The target is FMP46, a putative mitochondrial redox protein from Eremothecium, and the sequence used here may be just one domain of it. The binding site spans helices, strands and loops, mixing hydrophobic patches with polar and charged side chains.

Target sequence: MSLLRTLQMQPRVITVFAEHANVGAASEILGALKTASGPKCKVQVSTMFPTLEQLIYMSEINRTAVAAQVPRLSELLQKPSFSEEFSSPLAQCTQDGVWRSQGGLWVDWEKRLLGADGQSVHELLGSSTMTID

Starting binder, a two-helix miniprotein of 67 residues: QSELRRILIRLMFFNSELRQQFRQSIAEELAKAGGEEKKAIKRRKKRMERIFDILEKILRTLLKALQ

This is the structural model for those sequences.
């Protein structure tokens, strides 16, 4: 199986960045995604801060929403990709002041959609498709 | 968008997952190692971080070209 064929077989991924899957914004987001994301979508929870590349991509989608969840976003975007903040536990990032406590972000990488609550899931994924799921 | 754009986005996600897994593995190795082993692990970490940087730059450049 080639790398290309393996990549073509992967499901569409929605990532939820949150300190814990079962509290706060993450619980709300995950609940909304169960009804909105459809059967060919993998929902993944990350308890680690995004890589720099992920953070850049997310900021291109909706910088305002990312900045509200990630204090000092502009400073972080200027750091080298290997800086300790990237891929560090979100609980540590909360203590360090670069992640808002009890907050979360969801990202549909392929559709370029991003939000911070369950309402945004319904508005963005619901409004972008008018199909029977 | 094109199938190429989808493949590149999936490759970007896969690369980010590999980088996170690599960082976790290195942290575990460093916790167990001592002396000269720590130095060797740190050198390997530096080499791999440079490789991840190059791959990320290539992927970002390709995605920009498709916008």
């Amino acid at each position: 199986m080639s790398l290309l064929r393996t990549l073509q077989m992967q499901p569409r991924v929605i990532t939820v960045f949150a300190e814990h899957a079962n509290v706060g914004a993450a619980s709300e987001i995950l609940g909304a995604l169960k009804t909105a994301s459809g059967p060919k979508c993998k929902v993944q929870v990350s308890t680690m801060f995004p890589t720099l590349e992920q953070l850049i991509y997310m900021s291109e989608i909706n910088r305002t929403a990312v900045a509200a969840q990630v204090p000092r976003l502009s400073e972080l975007l200027q750091k080298p990709s290997f800086s300790e903040e990237f891929s560090s536990p979100l609980a540590q990032c909360t203590q360090d002041g670069v992640w808002r406590s009890q907050g979360g972000l969801w990202v549909d990488w392929e559709k370029r959609l991003l939000g911070a609550d369950g309402q945004s899931v319904h508005e963005l994924l619901g409004s972008s498709t008018m199909t029977i799921d | 968008q094109s199938e190429l754009r989808r493949i590149l986005i999936r490759l970007m996600f896969f690369n980010s997952e590999l980088r996170q897994q690599f960082r976790q593995s290195i942290a575990e190795e460093l916790a167990k190692a001592g002396g000269e082993e720590k130095k060797a692990i740190k050198r390997r970490k530096k080499r791999m971080e440079r490789i991840f940087d190059i791959l990320e730059k290539i992927l970002r450049t390709l995605l920009k070209a498709l916008q």

The binder's first helix runs past target residues L4, L7, V13, W109 and E110, then on toward the loop from S81 to S87. Its second helix meets the target's S81 and E53. Every structure and outcome here is a computer prediction, with no experiment behind it.

## Step 1: F14I, D53E and L63F

Within the binder, these changes sharply decrease predicted affinity. Beforehand, F14 grazes the target's L7, D53 hydrogen bonds to its S81, and L63 has no regular partner. The edited binder cannot be placed reliably on the target, so there are no new contacts to explain the loss or single out an edit.

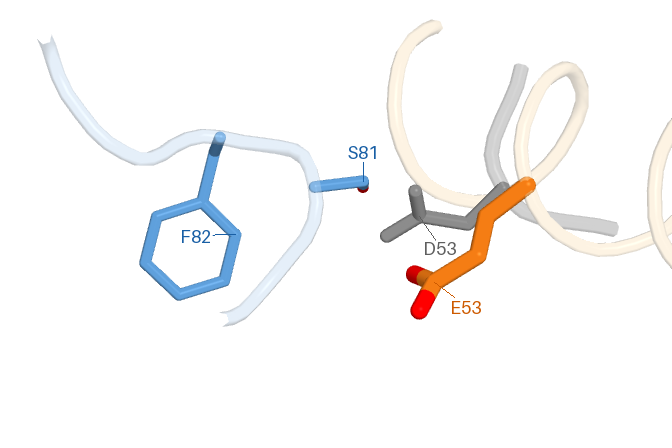
D53E with target residues S81 and F82, showing the old side chain in gray, the new one in orange and the target's residues in blue. In every panel, a dashed line is a polar contact in that particular model; a bond that most other predictions lack is treated as absent in the text.

## Step 2: R19V, Q20D and L66A

Grafting these onto the running best leaves its modelled grip about the same, and they are not kept. On the first helix, V19 trades arginine's hydrogen bond to target S81 for contact with target T51. D20 turns glutamine's glancing contacts into a hydrogen bond with target S87, while the binder's R23 loses its own bond to that serine. Position 66 stays clear of the target. The gains and losses may simply cancel.

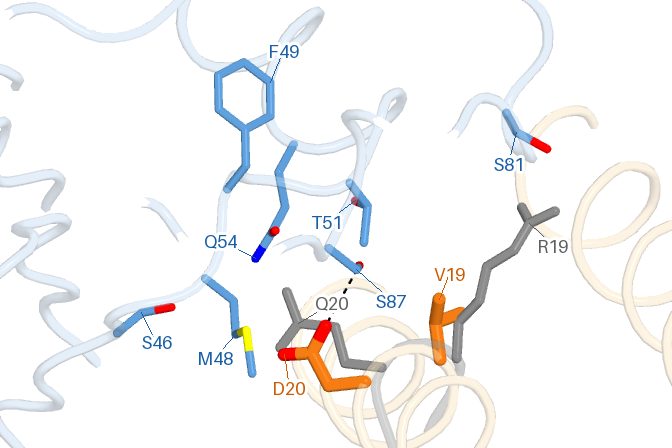
Q20D and R19V with target residues M48, T51, S81 and S87.

## Step 3: R10K and Q67K

This pair probably impairs binding. The binder's R10 hydrogen bonds to the backbone of target L7 and Q8, rests against L7 and forms a salt bridge with E110. Lysine keeps the charge but lacks arginine's broad, flat tip, which might matter here. That is tentative, since the new complex is too uncertain to read and Q67, at the binder's end near target R112, changes too.

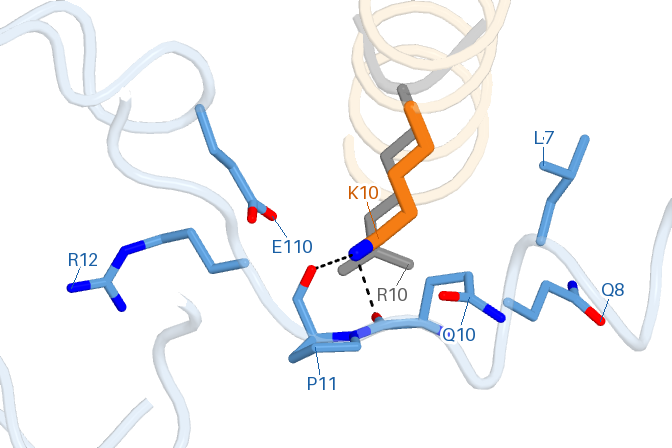
R10K with target residues L7, Q8, Q10 and E110.

## Step 4: F13L, Q20D and E49D

These changes greatly increase the binder's predicted affinity, and all three enter the running best. L13 keeps phenylalanine's contacts with target V13 and W109 but lets go of Q44. D20 again bonds to target S87, and D49, on the second helix, settles against target F82, which glutamate only brushed. The binder's R5 and R6 also engage target E110, and its M12 reaches W109. Leucine may let the first helix seat better, but no edit can take the credit alone.

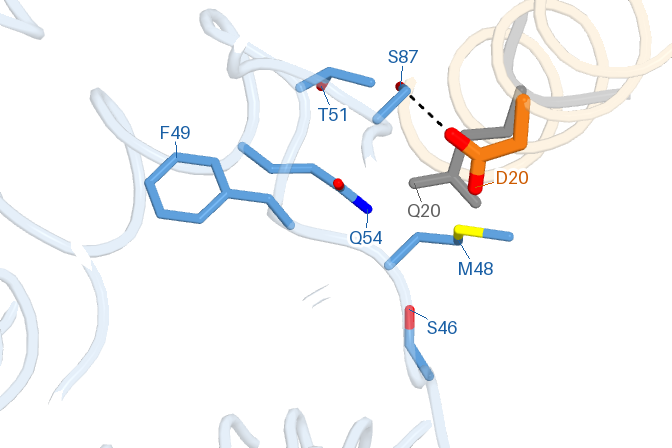
Q20D with target residues M48, T51, Q54 and S87.

## Step 5: L13A

Putting L13A into the running best greatly loosens its modelled grip. Leucine nestles against target V13 and W109, whereas alanine only skims V13 and Q44. The binder's R10 also loses its backbone bonds to target L7 and Q8. A methyl group is probably too small to fill this hydrophobic spot and steady the helix.

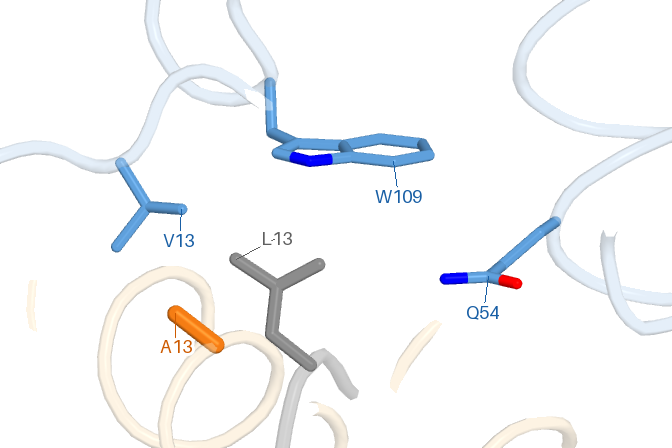
L13A with target residues V13, Q54 and W109.

## Step 6: D53Y

D53Y probably weakens binding. The binder's aspartate accepts a hydrogen bond from target S81, while tyrosine gives that up to lean on F82. Nearby, the binder's R19 shifts from the side chain of S81 to its backbone. The aromatic contact apparently does not repay the disturbance around this serine.

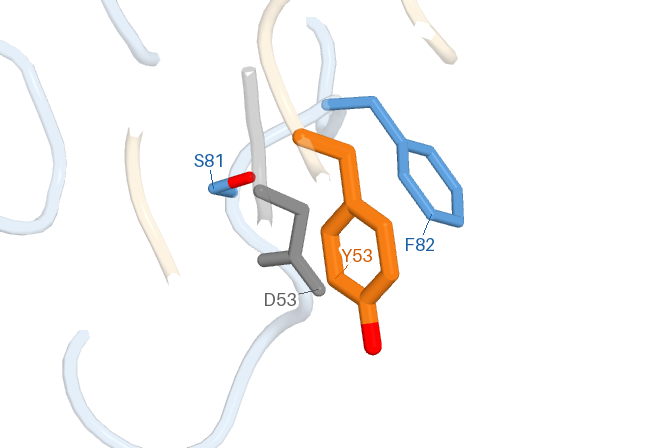
D53Y with target residues S81 and F82.

## Step 7: E3V, I9T and D53S

Together, these changes sharply lower predicted affinity. Binder position 3 stays at the fringe of target Q8, and S53 preserves the hydrogen bond to target S81. The clearest difference is at binder position 9, where isoleucine lies against target W109 and E110 but threonine reaches only W109. Lost hydrophobic surface is a plausible cause, though the other edits may contribute.

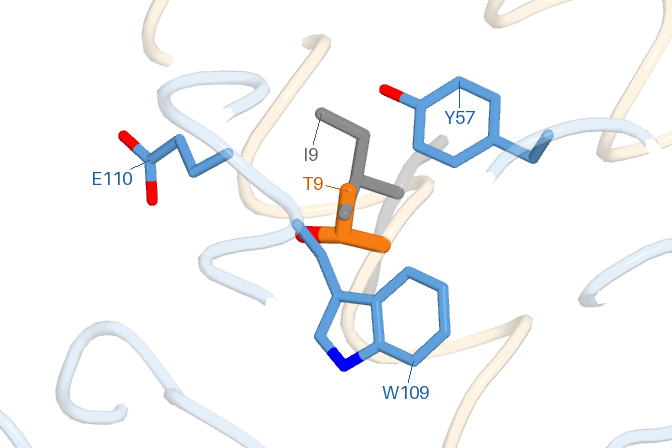
I9T with target residues Y57, W109 and E110.

## Step 8: I9N

On the running best, I9N is predicted to loosen the grip considerably. Asparagine still touches target W109 and E110, but the binder's M12 loses contact with target E53 and Y57. Touching the same neighbors is evidently not enough. A polar amide is costly to bury against tryptophan, so this position seems to want a hydrophobic side chain, which also fits the threonine result.

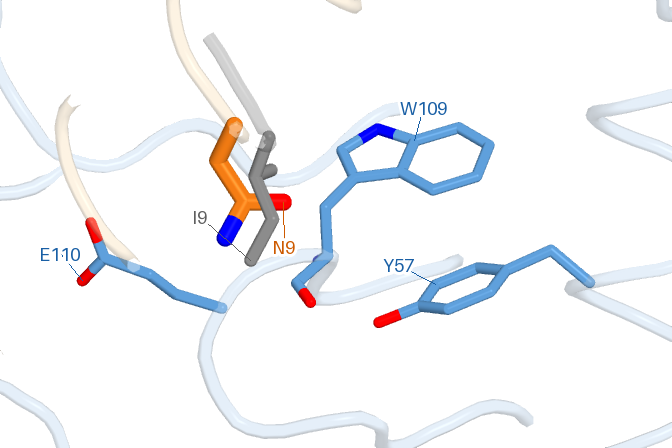
I9N with target residues Y57, W109 and E110.

## Step 9: M12K and R19Y

These edits probably reduce binding. The binder's M12 spreads across target E53, Y57 and W109, whereas lysine makes only a salt bridge with E53. Y19 leaves target S81 for S87. An exposed salt bridge may be poor compensation for methionine's fit against aromatic rings, but the two edits cannot be separated.

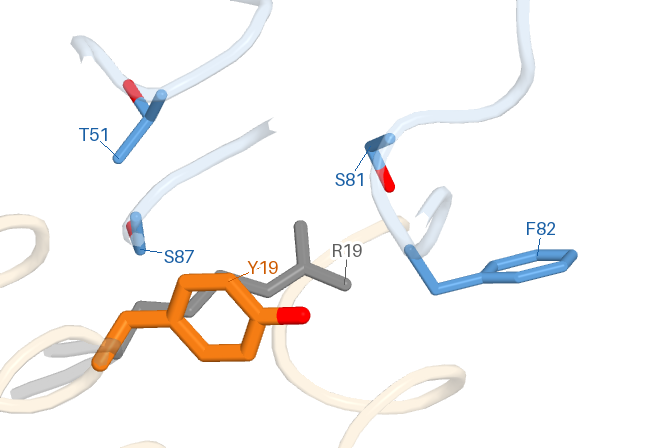
R19Y with target residues T51, S81, F82 and S87.

## Step 10: R10E

The R10E change greatly decreases the binder's computed affinity. Arginine's backbone bonds to target L7, Q8 and Q10 disappear, along with its salt bridge to E110. Glutamate makes only fleeting contact with target Q10, P11 and V13, and the binder's I7 and L11 slip off target L4 and L7. A negative charge is probably unwelcome among backbone carbonyls and beside another glutamate.

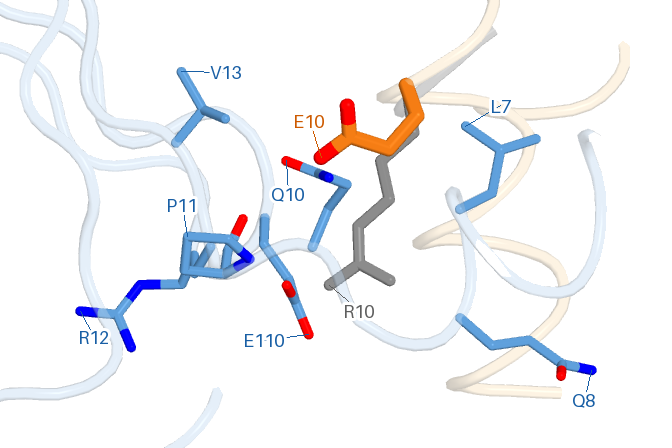
R10E with target residues L7, Q8, Q10 and E110.

## Step 11: R6E, L13V and E56S

Adding these to the running best greatly weakens its modelled hold. The binder's E6 now puts a negative charge beside target E110, where arginine used to rest. The new valine still meets target V13 and W109, though with a shorter side chain, and S56 replaces a like-charge encounter with target E53 by a hydrogen bond. Repulsion at position 6, a poorer fit at 13, or both could outweigh that relief.

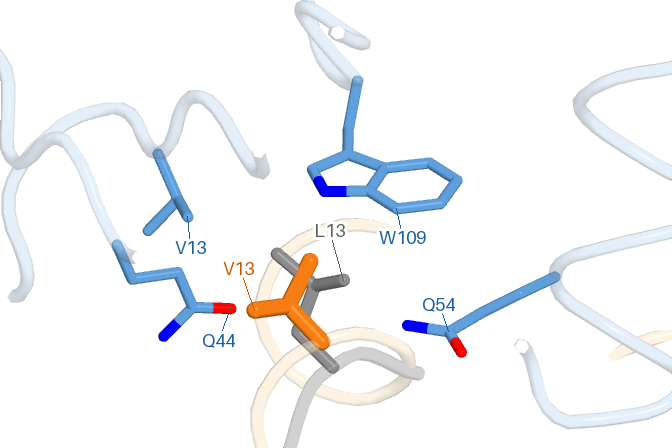
L13V with target residues V13, Q44, Q54 and W109.

## Step 12: R10F

R10F probably makes little difference to binding, so arginine stays. Phenylalanine gives up the hydrogen bonds and salt bridge but still lies against target L7 and Q10. Meanwhile, the binder's R6 moves over to bond with the backbone of Q10. Positive charge at position 10 therefore looks dispensable, perhaps because a large, flat side chain covers the same surface while R6 takes on some polar work.

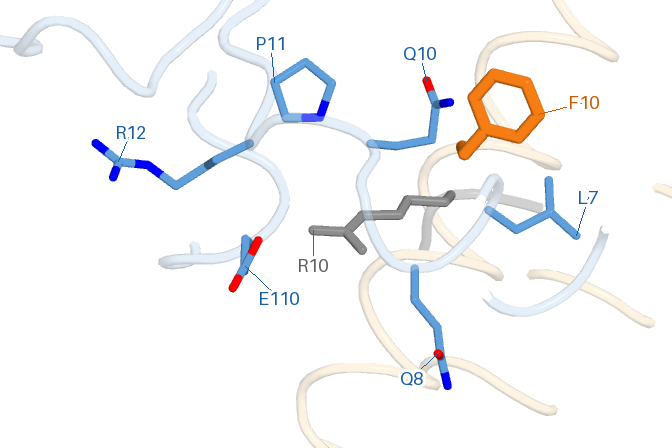
R10F with target residues L7, Q10, P11 and E110.

## Step 13: L13M

Within the binder, L13M sharply decreases predicted affinity. Methionine keeps the contact with target W109 but loses target V13. Since it is hydrophobic and similar in size to leucine, shape is the likely issue. Leucine's branched tip seems to fill this spot in a way that neither a flexible chain nor a shorter side chain can.

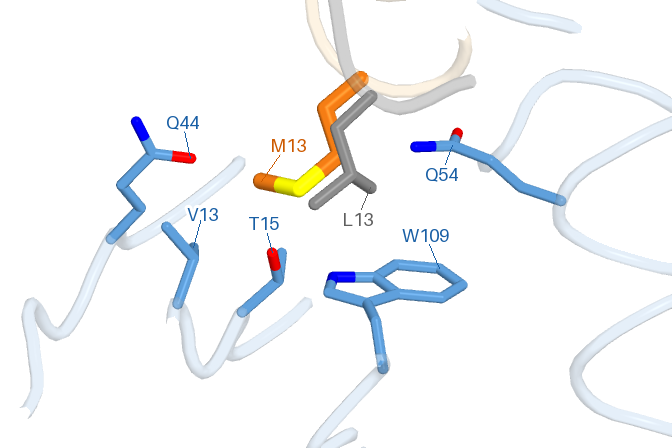
L13M with target residues V13, Q44 and W109.

## Step 14: S16A

Grafting S16A onto the running best improves its modelled grip, and the edit is carried forward. Alanine loses serine's hydrogen bond to target T51 but stays against Q54, and the binder's L59 gains contact with target E53. Alanine favors helices and has no hydroxyl to strip of water, which may be worth more than the lost bond.

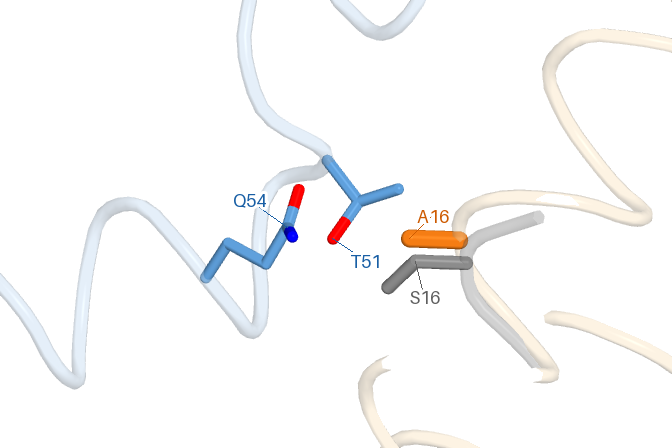
S16A with target residues T51 and Q54.

## Step 15: R23K and D49E

These edits probably leave binding much as it is, and neither is kept. Like arginine, the binder's K23 bonds to the backbone of target E84 and F86. It drops the bond to S83 but adds a salt bridge with E84 and a bond to S88. E49 rests on target F82 as aspartate does. This loop appears to accept either version of each charge.

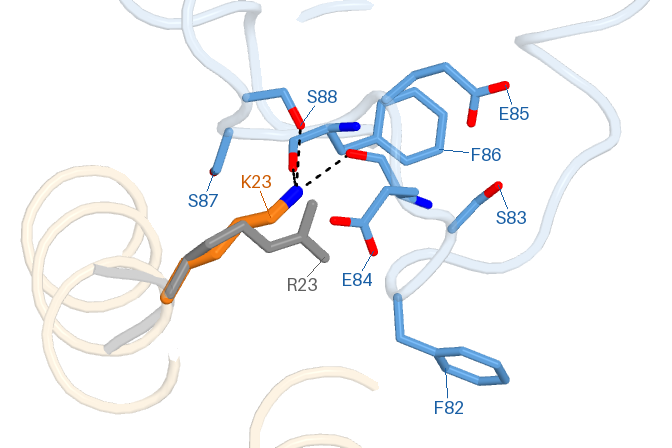
R23K with target residues S83, E84, F86 and S88.

## Step 16: E56Y

The E56Y change hardly alters predicted affinity and is set aside. Tyrosine removes the binder's negative charge beside target E53 and spreads across target L52, E53, I56 and S81. The binder's R23 loses hold of target E84, which may offset the gain, but the contacts do not clearly explain the tie.

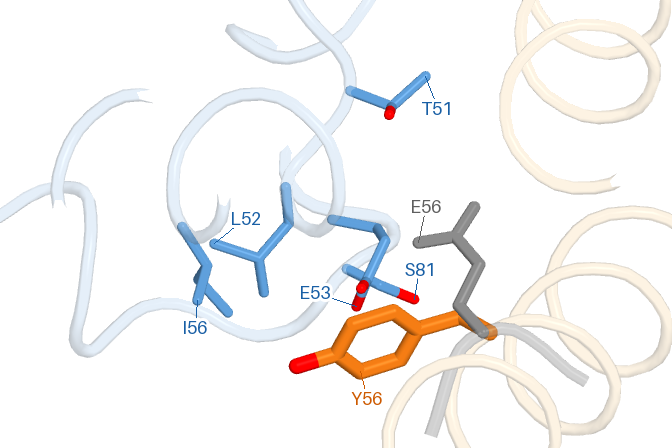
E56Y with target residues L52, E53, I56 and S81.

## Step 17: R19V and L63F

This pair tightens the modelled grip, and both edits join the running best. V19 gives up arginine's bonds to target S81 and only brushes T51 and S87. On the second helix, F63 sits against target E53 and Y57, which leucine scarcely reached, and the binder's I9 also gains Y57. Better coverage of that tyrosine is an appealing explanation, though neither edit is tested alone. Both appeared earlier, in unsuccessful combinations on a different background.

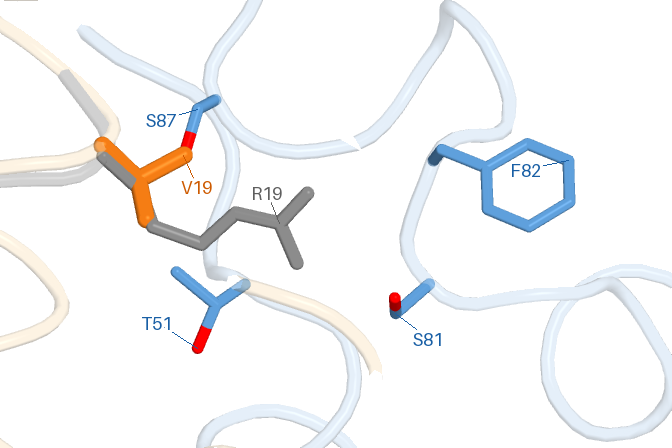
R19V with target residues T51, S81, F82 and S87.

## Step 18: R6K, D49Y and E56P

These edits probably impair binding severely. The binder's K6 stays beside target E110 but loses arginine's salt bridge, while Y49 touches target S81 as well as F82. P56 remains against target E53 without glutamate's bond to its backbone. Proline tends to kink a helix, making it a natural suspect, but the other edits could share the blame.

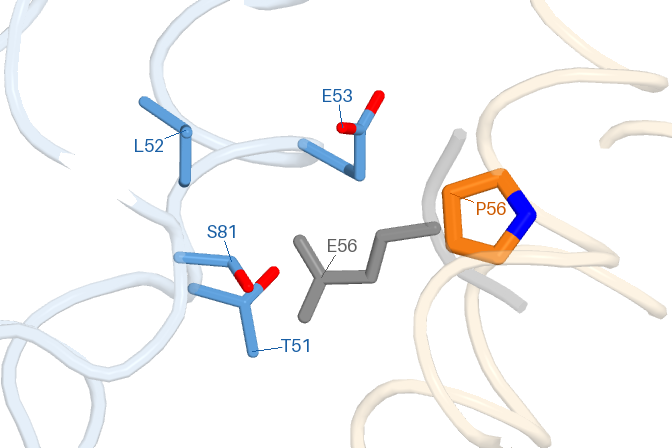
E56P with target residues T51, L52, E53 and S81.

## Step 19: I7W

Within the binder, I7W leaves predicted affinity about where it is and is not adopted. Isoleucine touches target L4 and Q8, whereas tryptophan finds no lasting partner, and the binder's L11 loses target L7 too. These contacts at the edge of the site seem to contribute little.

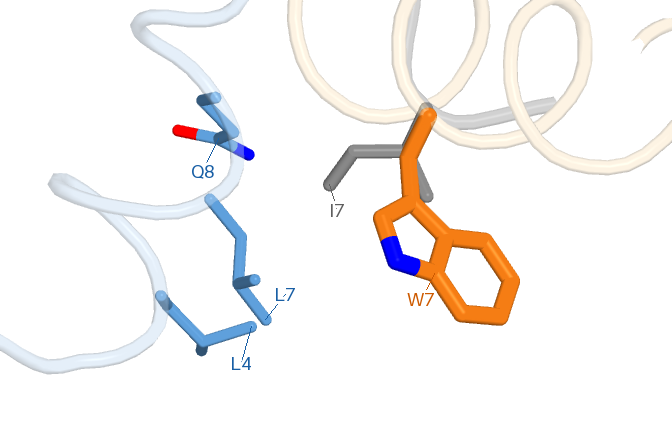
I7W with target residues L4, L7 and Q8.

## The resulting design

The best design overall comes from step 17 and carries F13L, S16A, R19V, Q20D, E49D and L63F. Its interface is modelled with confidence, and it is predicted to bind far better than the starting binder.

Final sequence: QSELRRILIRLMLFNAELVDQFRQSIAEELAKAGGEEKKAIKRRKKRMDRIFDILEKILRTLFKALQ

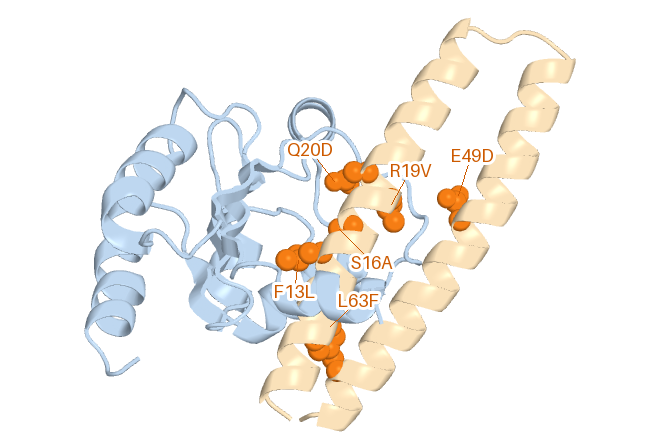
The final complex, with the target in pale blue, the binder in pale orange and the side chains that differ from the start as orange spheres.

## What this target wants

The predictions favor a well-fitted hydrophobic face on the binder's first helix. The strongest evidence is for leucine at 13, against target V13 and W109, and isoleucine at 9, against W109 and Y57. Methionine at 12 and phenylalanine at 63 extend that surface around target Y57, though their support comes from combined edits. At binder position 16, alanine is preferred to serine.

Around this core, the predictions favor arginine or phenylalanine at binder position 10 and, less certainly, arginine at 6 beside target E110. Along the target's S81 to S87 loop, aspartate at binder position 53 does better than tyrosine. The binder's D20 and D49 suit this loop too, although their separate contributions are unknown. Binder positions 7 and 23 look more forgiving.

The changes to avoid are alanine or methionine at binder position 13, a polar side chain at 9, negative charge near target E110 and, probably, proline within the second helix. Extra contacts alone do not assure a better prediction, and the shape of the hydrophobic core appears to matter more.